# Shaping a minibinder against a DUF721 domain-containing protein

The target, a DUF721 domain-containing protein from bacterial candidate phyla: MNEPVHISLILKKVMEQVEKKLVENSITEDINWEKIVGEDLAKGSKVVGKKGKKLIVKVADTCYMFELNRMKNIIIDKVNLKSKIQISDIKIIVSLEEF

The starting minibinder, 85 residues long: NNFFYFHGGLDAPLVKLLVQLIEALRANGYDRAARRLEDALREGRAIAEANDDDDNVEAENKILRIILKALREVEEEIEEAERNQ

Modelled complex:
Amino acid sequence: MNEPVHISLILKKVMEQVEKKLVENSITEDINWEKIVGEDLAKGSKVVGKKGKKLIVKVADTCYMFELNRMKNIIIDKVNLKSKIQISDIKIIVSLEEF
Amino acid sequence: NNFFYFHGGLDAPLVKLLVQLIEALRANGYDRAARRLEDALREGRAIAEANDDDDNVEAENKILRIILKALREVEEEIEEAERNQ
Repeated sequence: MNEPVHISLILKKVMEQVEKKLVENSITEDINWEKIVGEDLAKGSKVVGKKGKKLIVKVADTCYMFELNRMKNIIIDKVNLKSKIQISDIKIIVSLEEF
Repeated sequence: NNFFYFHGGLDAPLVKLLVQLIEALRANGYDRAARRLEDALREGRAIAEANDDDDNVEAENKILRIILKALREVEEEIEEAERNQ
């Protein structure tokens, strides 16, 4: 469907899509990560966002990555049970930055 | 997907709308506003190129915030121009 192009209409659409994406990426505030993975694992890992149904988790080193991968299905089940969001996978990113 | 990195780390539909907006701004004489968005896209592309992980939401959010700031500046410029009519 073609309609006349108006700057205000395009601007509104772009701003709405950018804002929507920022909200979708940041919806992780509902997750109590420490209660899901435990205090020890939470010291070296944190949720940094969500892409689609994929939870994005940053870890301090590969030891934390290995442990979280071992528990991946348990963590997915706990997130889906205890929070308002629904996920099907976890992507783990090793970061050199301090937690 | 390489397609997102080609378009500055944002998904293709959003990049298309941003390009449409830039073209419309220039067609209507808002050259400074168009340049603000182009500069924001260039900054966003640099962030995307420094990041080699498609799922880095922190990098994506940094890009989105840069774009949103530029969009708000464009909105202010258009509103000011409309008040001066």

The site has two parts. A target helix offers nonpolar I7, I10, L11, V14, M15, V18 and L22 to binder helices 1 and 3. Beside it, target strands carrying V48, I93 and several lysines meet the start of helix 3 and the preceding loop.

Every structure and binding outcome described here is computed, not measured. Each mutant is built on the template, the best design so far, and compared with it. Mutations are always in the binder.

## The edges of the interface

What follows from E to D at position 60 and I to K at position 78, both in helix 3? E60 forms a salt bridge with target K51 and a hydrogen bond with target N25, while I78 grazes target I7 and L11.

The pair is predicted to be tolerated, and the template stays. D60 keeps only the salt bridge, and K78 rests on target I7 and hydrogen-bonds to target S8. Retaining the charge may be enough at position 60.

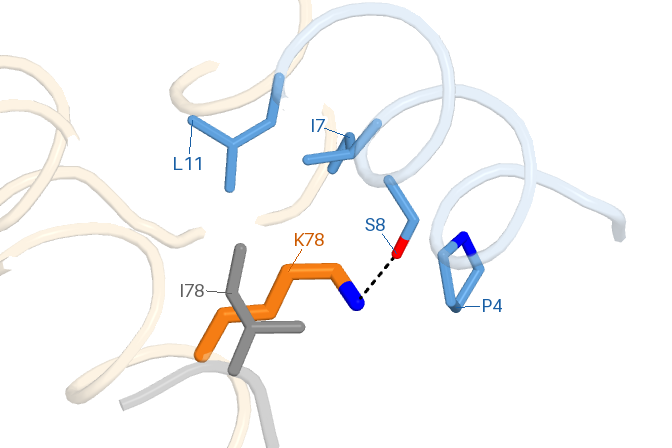
I to K at position 78 near target I7, S8 and L11, with the old side chain gray, the new one orange and target residues blue. Dashes in these pictures mark polar contacts in a single prediction; the text counts only contacts that most of the models share.

How about L to A at position 25 with D to F at position 53? L25, in helix 1, brushes target I7, and the loop's D53 pairs with target K91.

No change in affinity is expected, so neither is kept. F53 lies against target I93, perhaps offsetting the lost salt bridge with nonpolar contact.

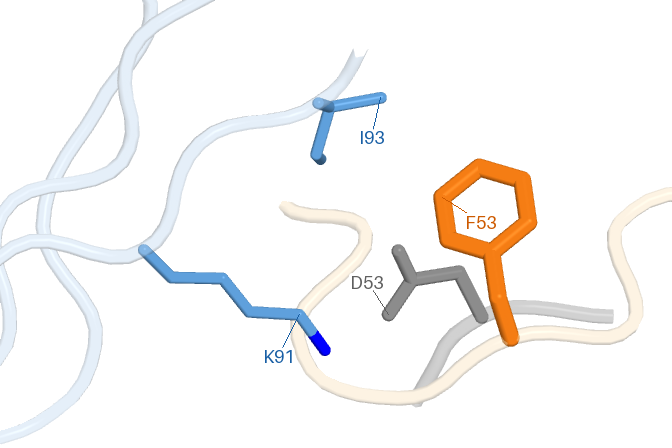
D to F at position 53, with target K91 and I93.

What do three new charges do: A to R at position 24, N to E at position 28 and I to K at position 67? A24 skims target I7 and I10, N28 rests on target I7, and I67 hardly reaches target V18.

The predicted effect is neutral, leaving the template unchanged. R24 lies along target I7 and I10 and hydrogen-bonds to the backbone of target V5. E28 still meets target I7, but binder Y30 leaves it and K67 finds no steady partner, so the changes may cancel.

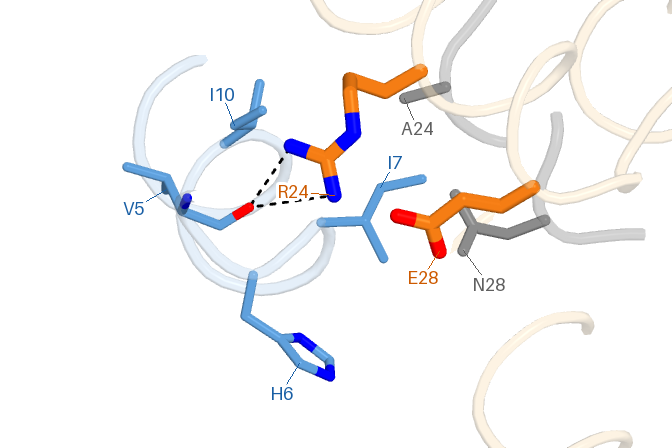
A to R at position 24 and N to E at position 28, with target V5, I7 and I10.

Does it matter if we combine P to S at position 13, N to H at position 28 and E to R at position 75? P13 has no steady partner, N28 touches target I7, and E75 covers target L11 and M15.

This mutant is predicted to be tolerated but is not adopted. H28 adds hydrogen bonds to the backbone of target N2 and E3. R75 covers the same residues as glutamate, probably because both have a nonpolar stem.

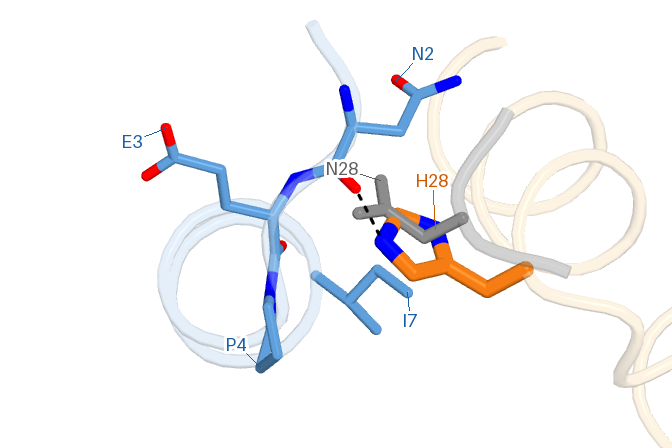
N to H at position 28, with target N2, E3 and I7.

## Along the target helix

What happens with L to Y at position 68, where the helix 3 leucine sits against target V18 and E19?

The result is a predicted gain, and this mutant becomes the template. Y68 keeps both contacts, reaches target M15 and hydrogen-bonds to target E19. A ring tipped with a hydroxyl plausibly suits this boundary between nonpolar and acidic surface.

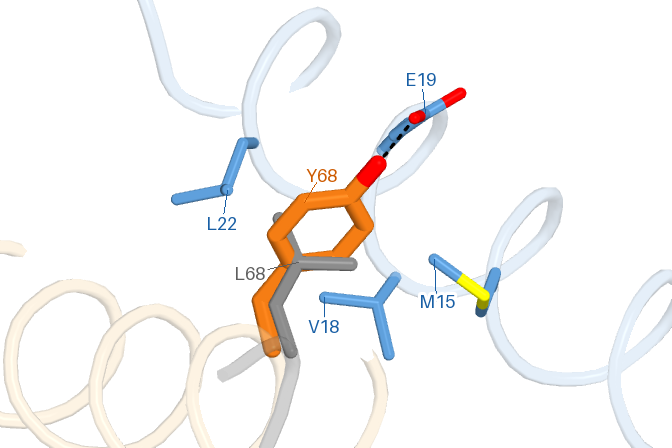
L to Y at position 68, with target M15, V18 and E19.

With Y68 in place, how do N to H at position 28 and E to R at position 75 fare? N28 still touches target I7, and E75 target L11 and M15.

Predicted affinity holds level, and so the template stands. H28 adds contact with target E3 and R75 preserves the old packing, while binder R72 slips off target M15.

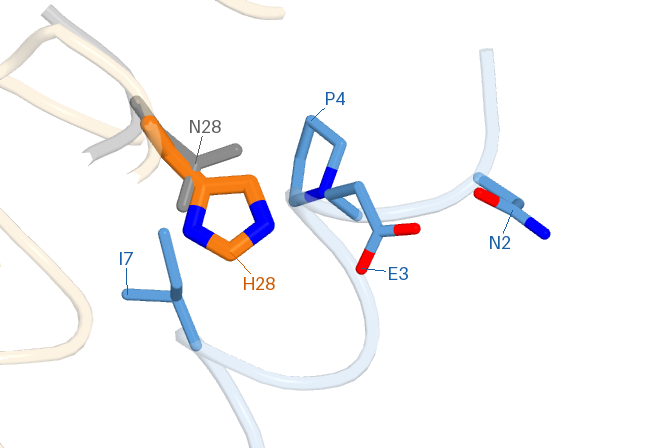
N to H at position 28, near target E3 and I7.

And N to H at position 28 alone, replacing the asparagine against target I7?

It is predicted to make no real difference and is set aside. Histidine simply takes over the same contact.

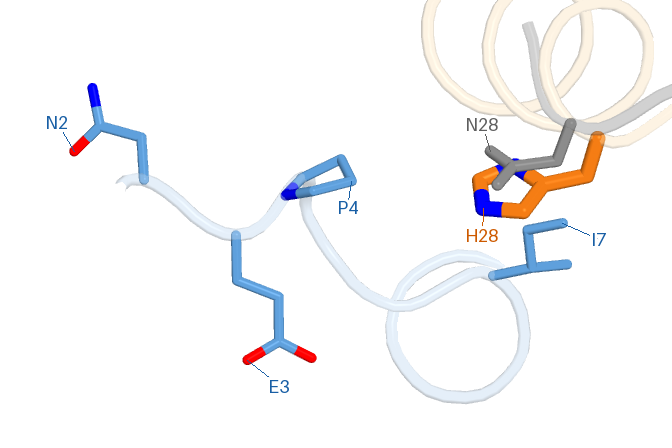
N to H at position 28, beside target N2, E3, P4 and I7.

## The loop, helix 3 and their surroundings

What comes of L to I at position 25, D to P at position 54 and N to D at position 56? L25 grazes target I7, D54 makes a backbone hydrogen bond to target K51, and N56 rests on target I93.

Together they are expected to enhance affinity, and all three enter the template. The old contacts persist, and D56 adds a salt bridge to target K58. That pairing is a plausible cause, though proline may also stiffen the loop, and no mutation is tested alone.

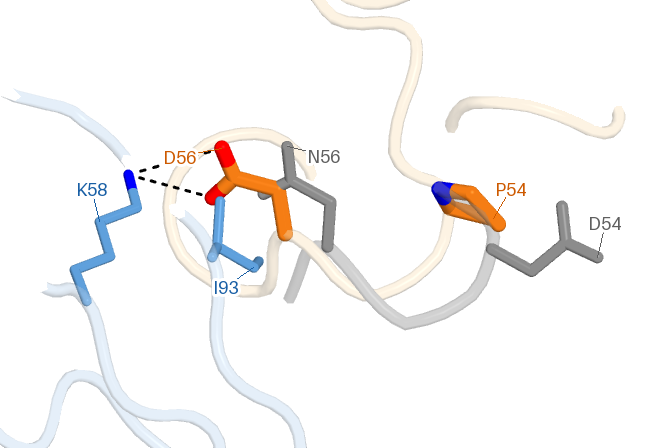
N to D at position 56 and D to P at position 54, with target K58 and I93.

Where do G to F at position 9 and Y to R at position 68 lead? G9, in a loop, has no steady target contact, while Y68 spans target M15, V18 and E19.

The combination is predicted to be advantageous and becomes the template. R68 forms a salt bridge with target E19 and leans on target L22. The charge pair may help, but F9 could contribute too, despite making no lasting contact with the target.

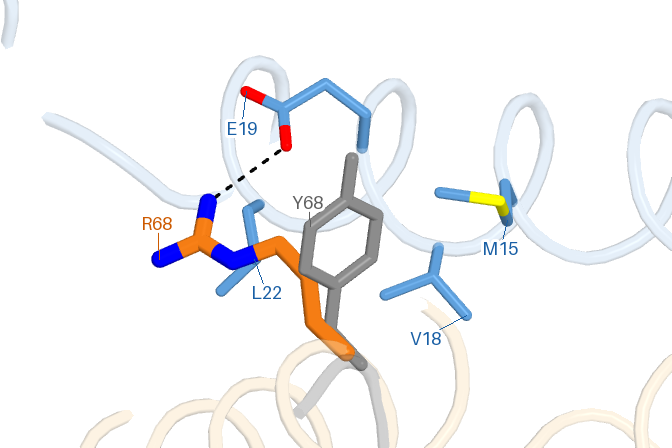
Y to R at position 68, with target M15, V18, E19 and L22.

What if we make L to E at position 21, D to S at position 56 and V to F at position 57? L21 covers target I10 and L11, D56 pairs with target K58, and V57 nestles among target N25, V48, G49, K51 and I56.

A predicted loss follows, and the mutant is dropped. E21 puts a charge against nonpolar residues, S56 lacks the salt bridge, and F57 trades target K51 and I56 for target T28 and E29. Any of these could be responsible.

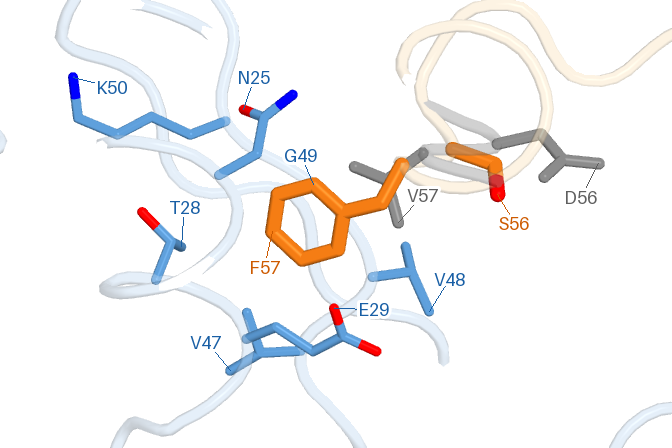
V to F at position 57 and D to S at position 56 near target N25, T28, E29 and V48, with the old binder laid onto the new pose.

How does helix 3 take V to R at position 57 with N to W at position 61? V57 fills its niche by the target strands, and N61 touches target L22 and hydrogen-bonds to target N25.

These mutations are predicted to be severely damaging. R57 sits near the like charge of target K21, W61 loses the hydrogen bond, and salt bridges to target K51 and K54 vanish. Repulsion and bulk probably unsettle the whole region.

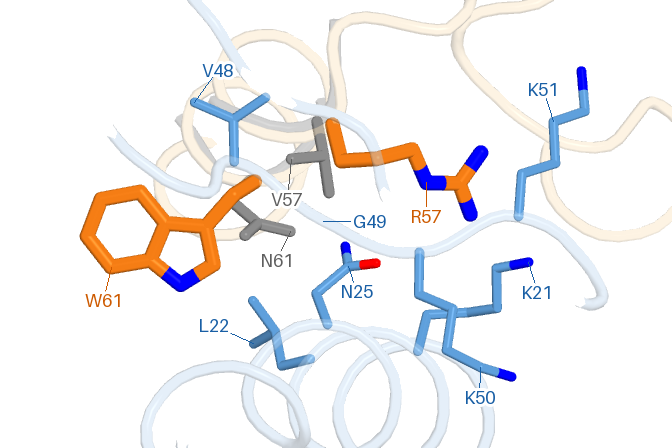
V to R at position 57 and N to W at position 61, with target K21, L22, N25 and V48.

What about L to W at position 17 with N to Q at position 61? L17, in helix 1, touches target K13, and N61 meets target L22 and N25.

The pair is expected to reduce affinity. W17 spreads over target I10, K13 and V14, while Q61 hydrogen-bonds to the backbone of target L22 instead of target N25. The redirected bond or the bulky ring may be at fault.

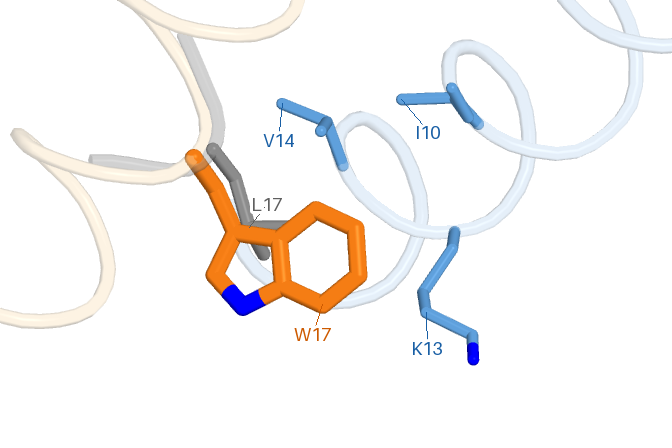
L to W at position 17, with target I10, K13 and V14.

What does E to Q at position 60 do, given that E60 engages target N25 and K51?

This single mutation brings a predicted loss. Q60 keeps the hydrogen bond to target N25 but cannot form the salt bridge. The earlier mutant with aspartate kept the bridge and held level, so charge appears to be what matters.

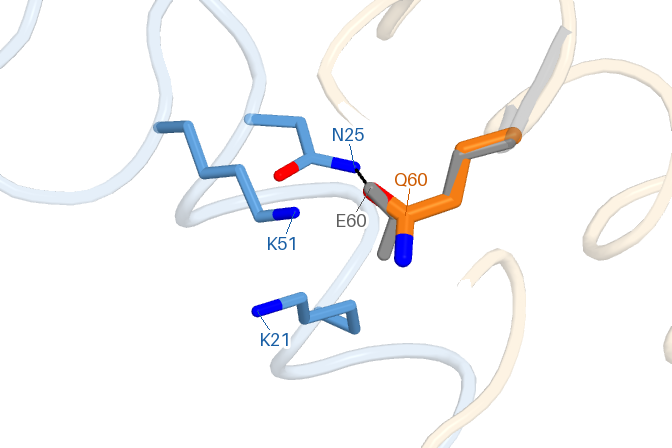
E to Q at position 60, with target K21, N25 and K51.

At the far end of helix 3, where E82 only brushes target P4, what is the effect of E to Y at position 82?

Tyrosine is predicted to be tolerated, without displacing the template. It settles on target P4, a contact perhaps too peripheral to count.

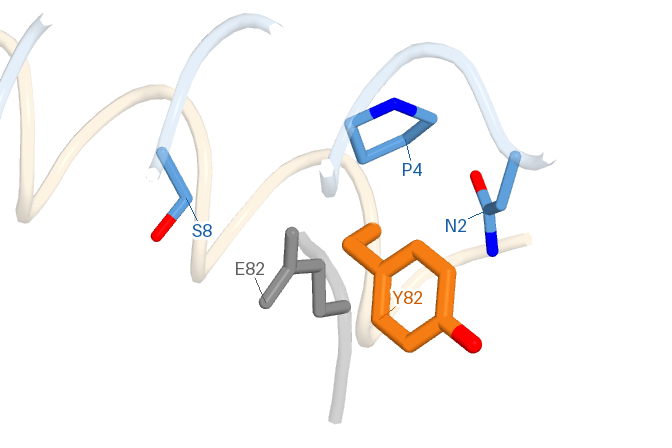
E to Y at position 82, with target N2, P4 and S8.

How do D to N at position 56 and E to Y at position 60 play out? The old residues pair with target K58 and K51, respectively.

The predicted loss is large. No reliable bound arrangement emerges, so new contacts cannot be described. Removing two acids that face lysines is a likely reason.

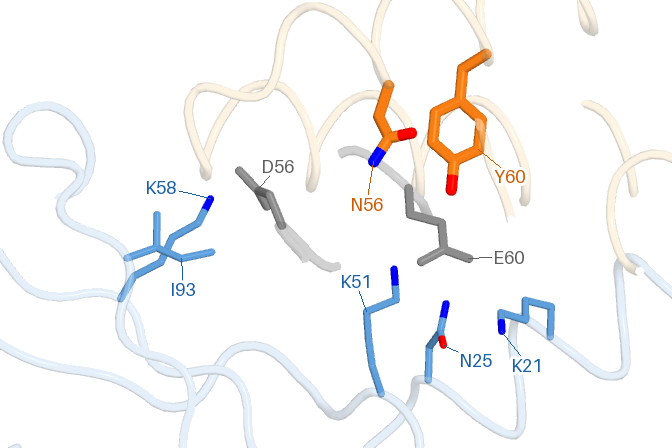
E to Y at position 60 and D to N at position 56 near target K51 and K58, with the mutant laid onto the template's pose.

## Around target E19 and the N-terminus

Does R to K at position 68 change anything? R68 pairs with target E19 and touches target L22.

Affinity is expected to stay about the same, and arginine remains. K68 keeps the salt bridge but not the contact with target L22, which therefore seems dispensable here.

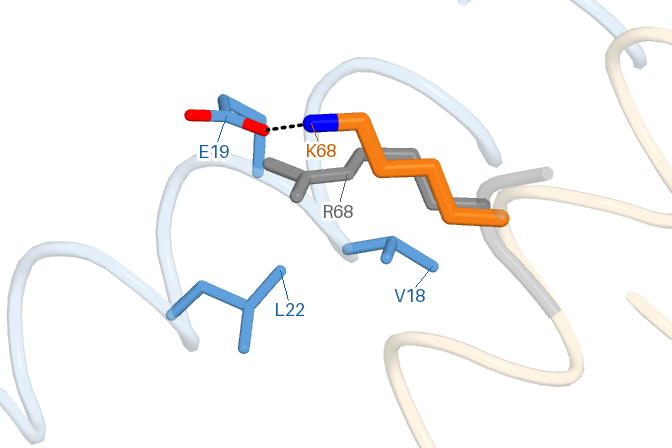
R to K at position 68, with target V18, E19 and L22.

What if two starting residues return, through D to N at position 56 and R to L at position 68? The template's residues pair with target K58 and E19.

The reversal is predicted to be damaging. N56 still rests on target I93, and L68 covers target M15, V18 and E19, but this packing apparently cannot replace both salt bridges.

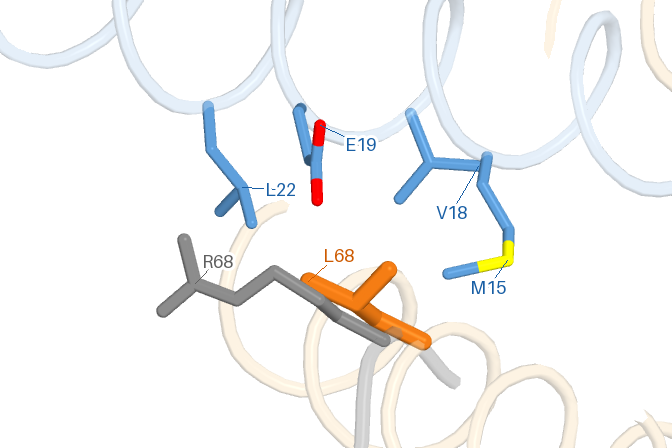
R to L at position 68, with target M15, V18 and E19.

And R to Y at position 68 with R to K at position 72? R68 engages target E19 and L22, while R72 skims target M15.

Neither gain nor loss is predicted, so the template stands. Y68 regains its packing and its hydrogen bond to target E19, and K72 settles on target M15. This cautions against crediting arginine alone for the earlier predicted gain.

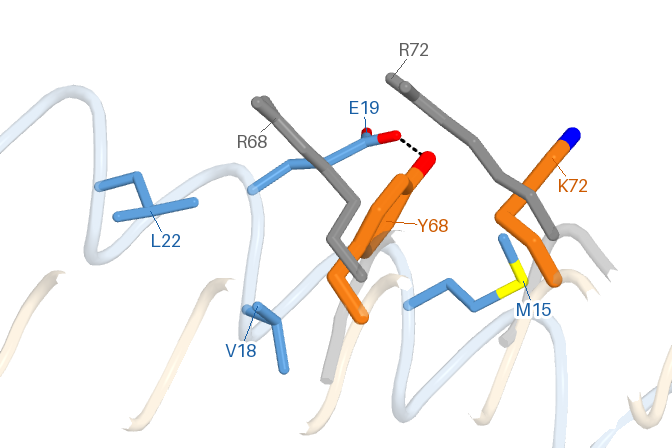
R to Y at position 68 and R to K at position 72, with target M15, V18 and E19.

How does N to H at position 28 behave in this template, where N28 touches target N2, E3 and I7 and hydrogen-bonds to the backbone of the first?

It is predicted to be tolerated and is not kept. H28 moves the hydrogen bonding to target E3, apparently an even trade.

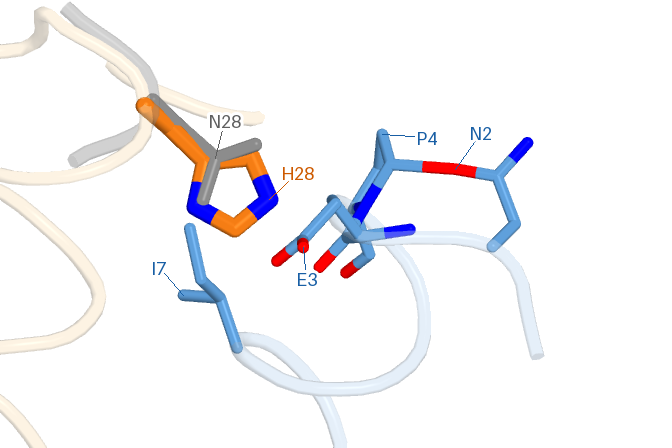
N to H at position 28, alongside target N2, E3 and I7.

## The whole interface

The best design, predicted to be far more favorable than the start: NNFFYFHGFLDAPLVKLLVQLIEAIRANGYDRAARRLEDALREGRAIAEANDDPDDVEAENKILRIIRKALREVEEEIEEAERNQ

It carries G to F at position 9, L to I at position 25, D to P at position 54, N to D at position 56 and L to R at position 68.

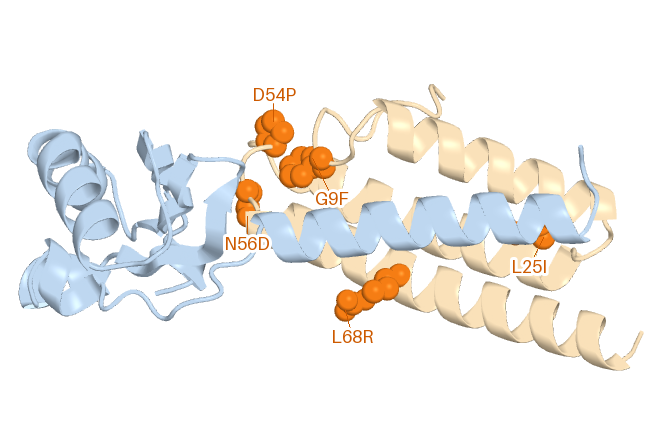
The final complex, with the target pale blue, the binder pale orange and side chains that differ from the start as orange spheres.

The predictions favor a binder that lays nonpolar L14, L18, L21, L64 and L71 along the target helix and offers acids to the target's strand lysines. Evidence for an acid is clearest at binder position 60 and suggestive at 56, with D53, D55 and E58 completing the network. Binder position 68 appears best with a side chain that can bond to target E19: arginine, lysine or tyrosine.

Between these regions, the predictions favor keeping the binder's compact V57 and N61, although their replacements come only in combinations. They disfavor mutants that enlarge those two residues, charge position 21 or remove the acid at 60. Extra contacts near the target's N-terminus offer little predicted benefit.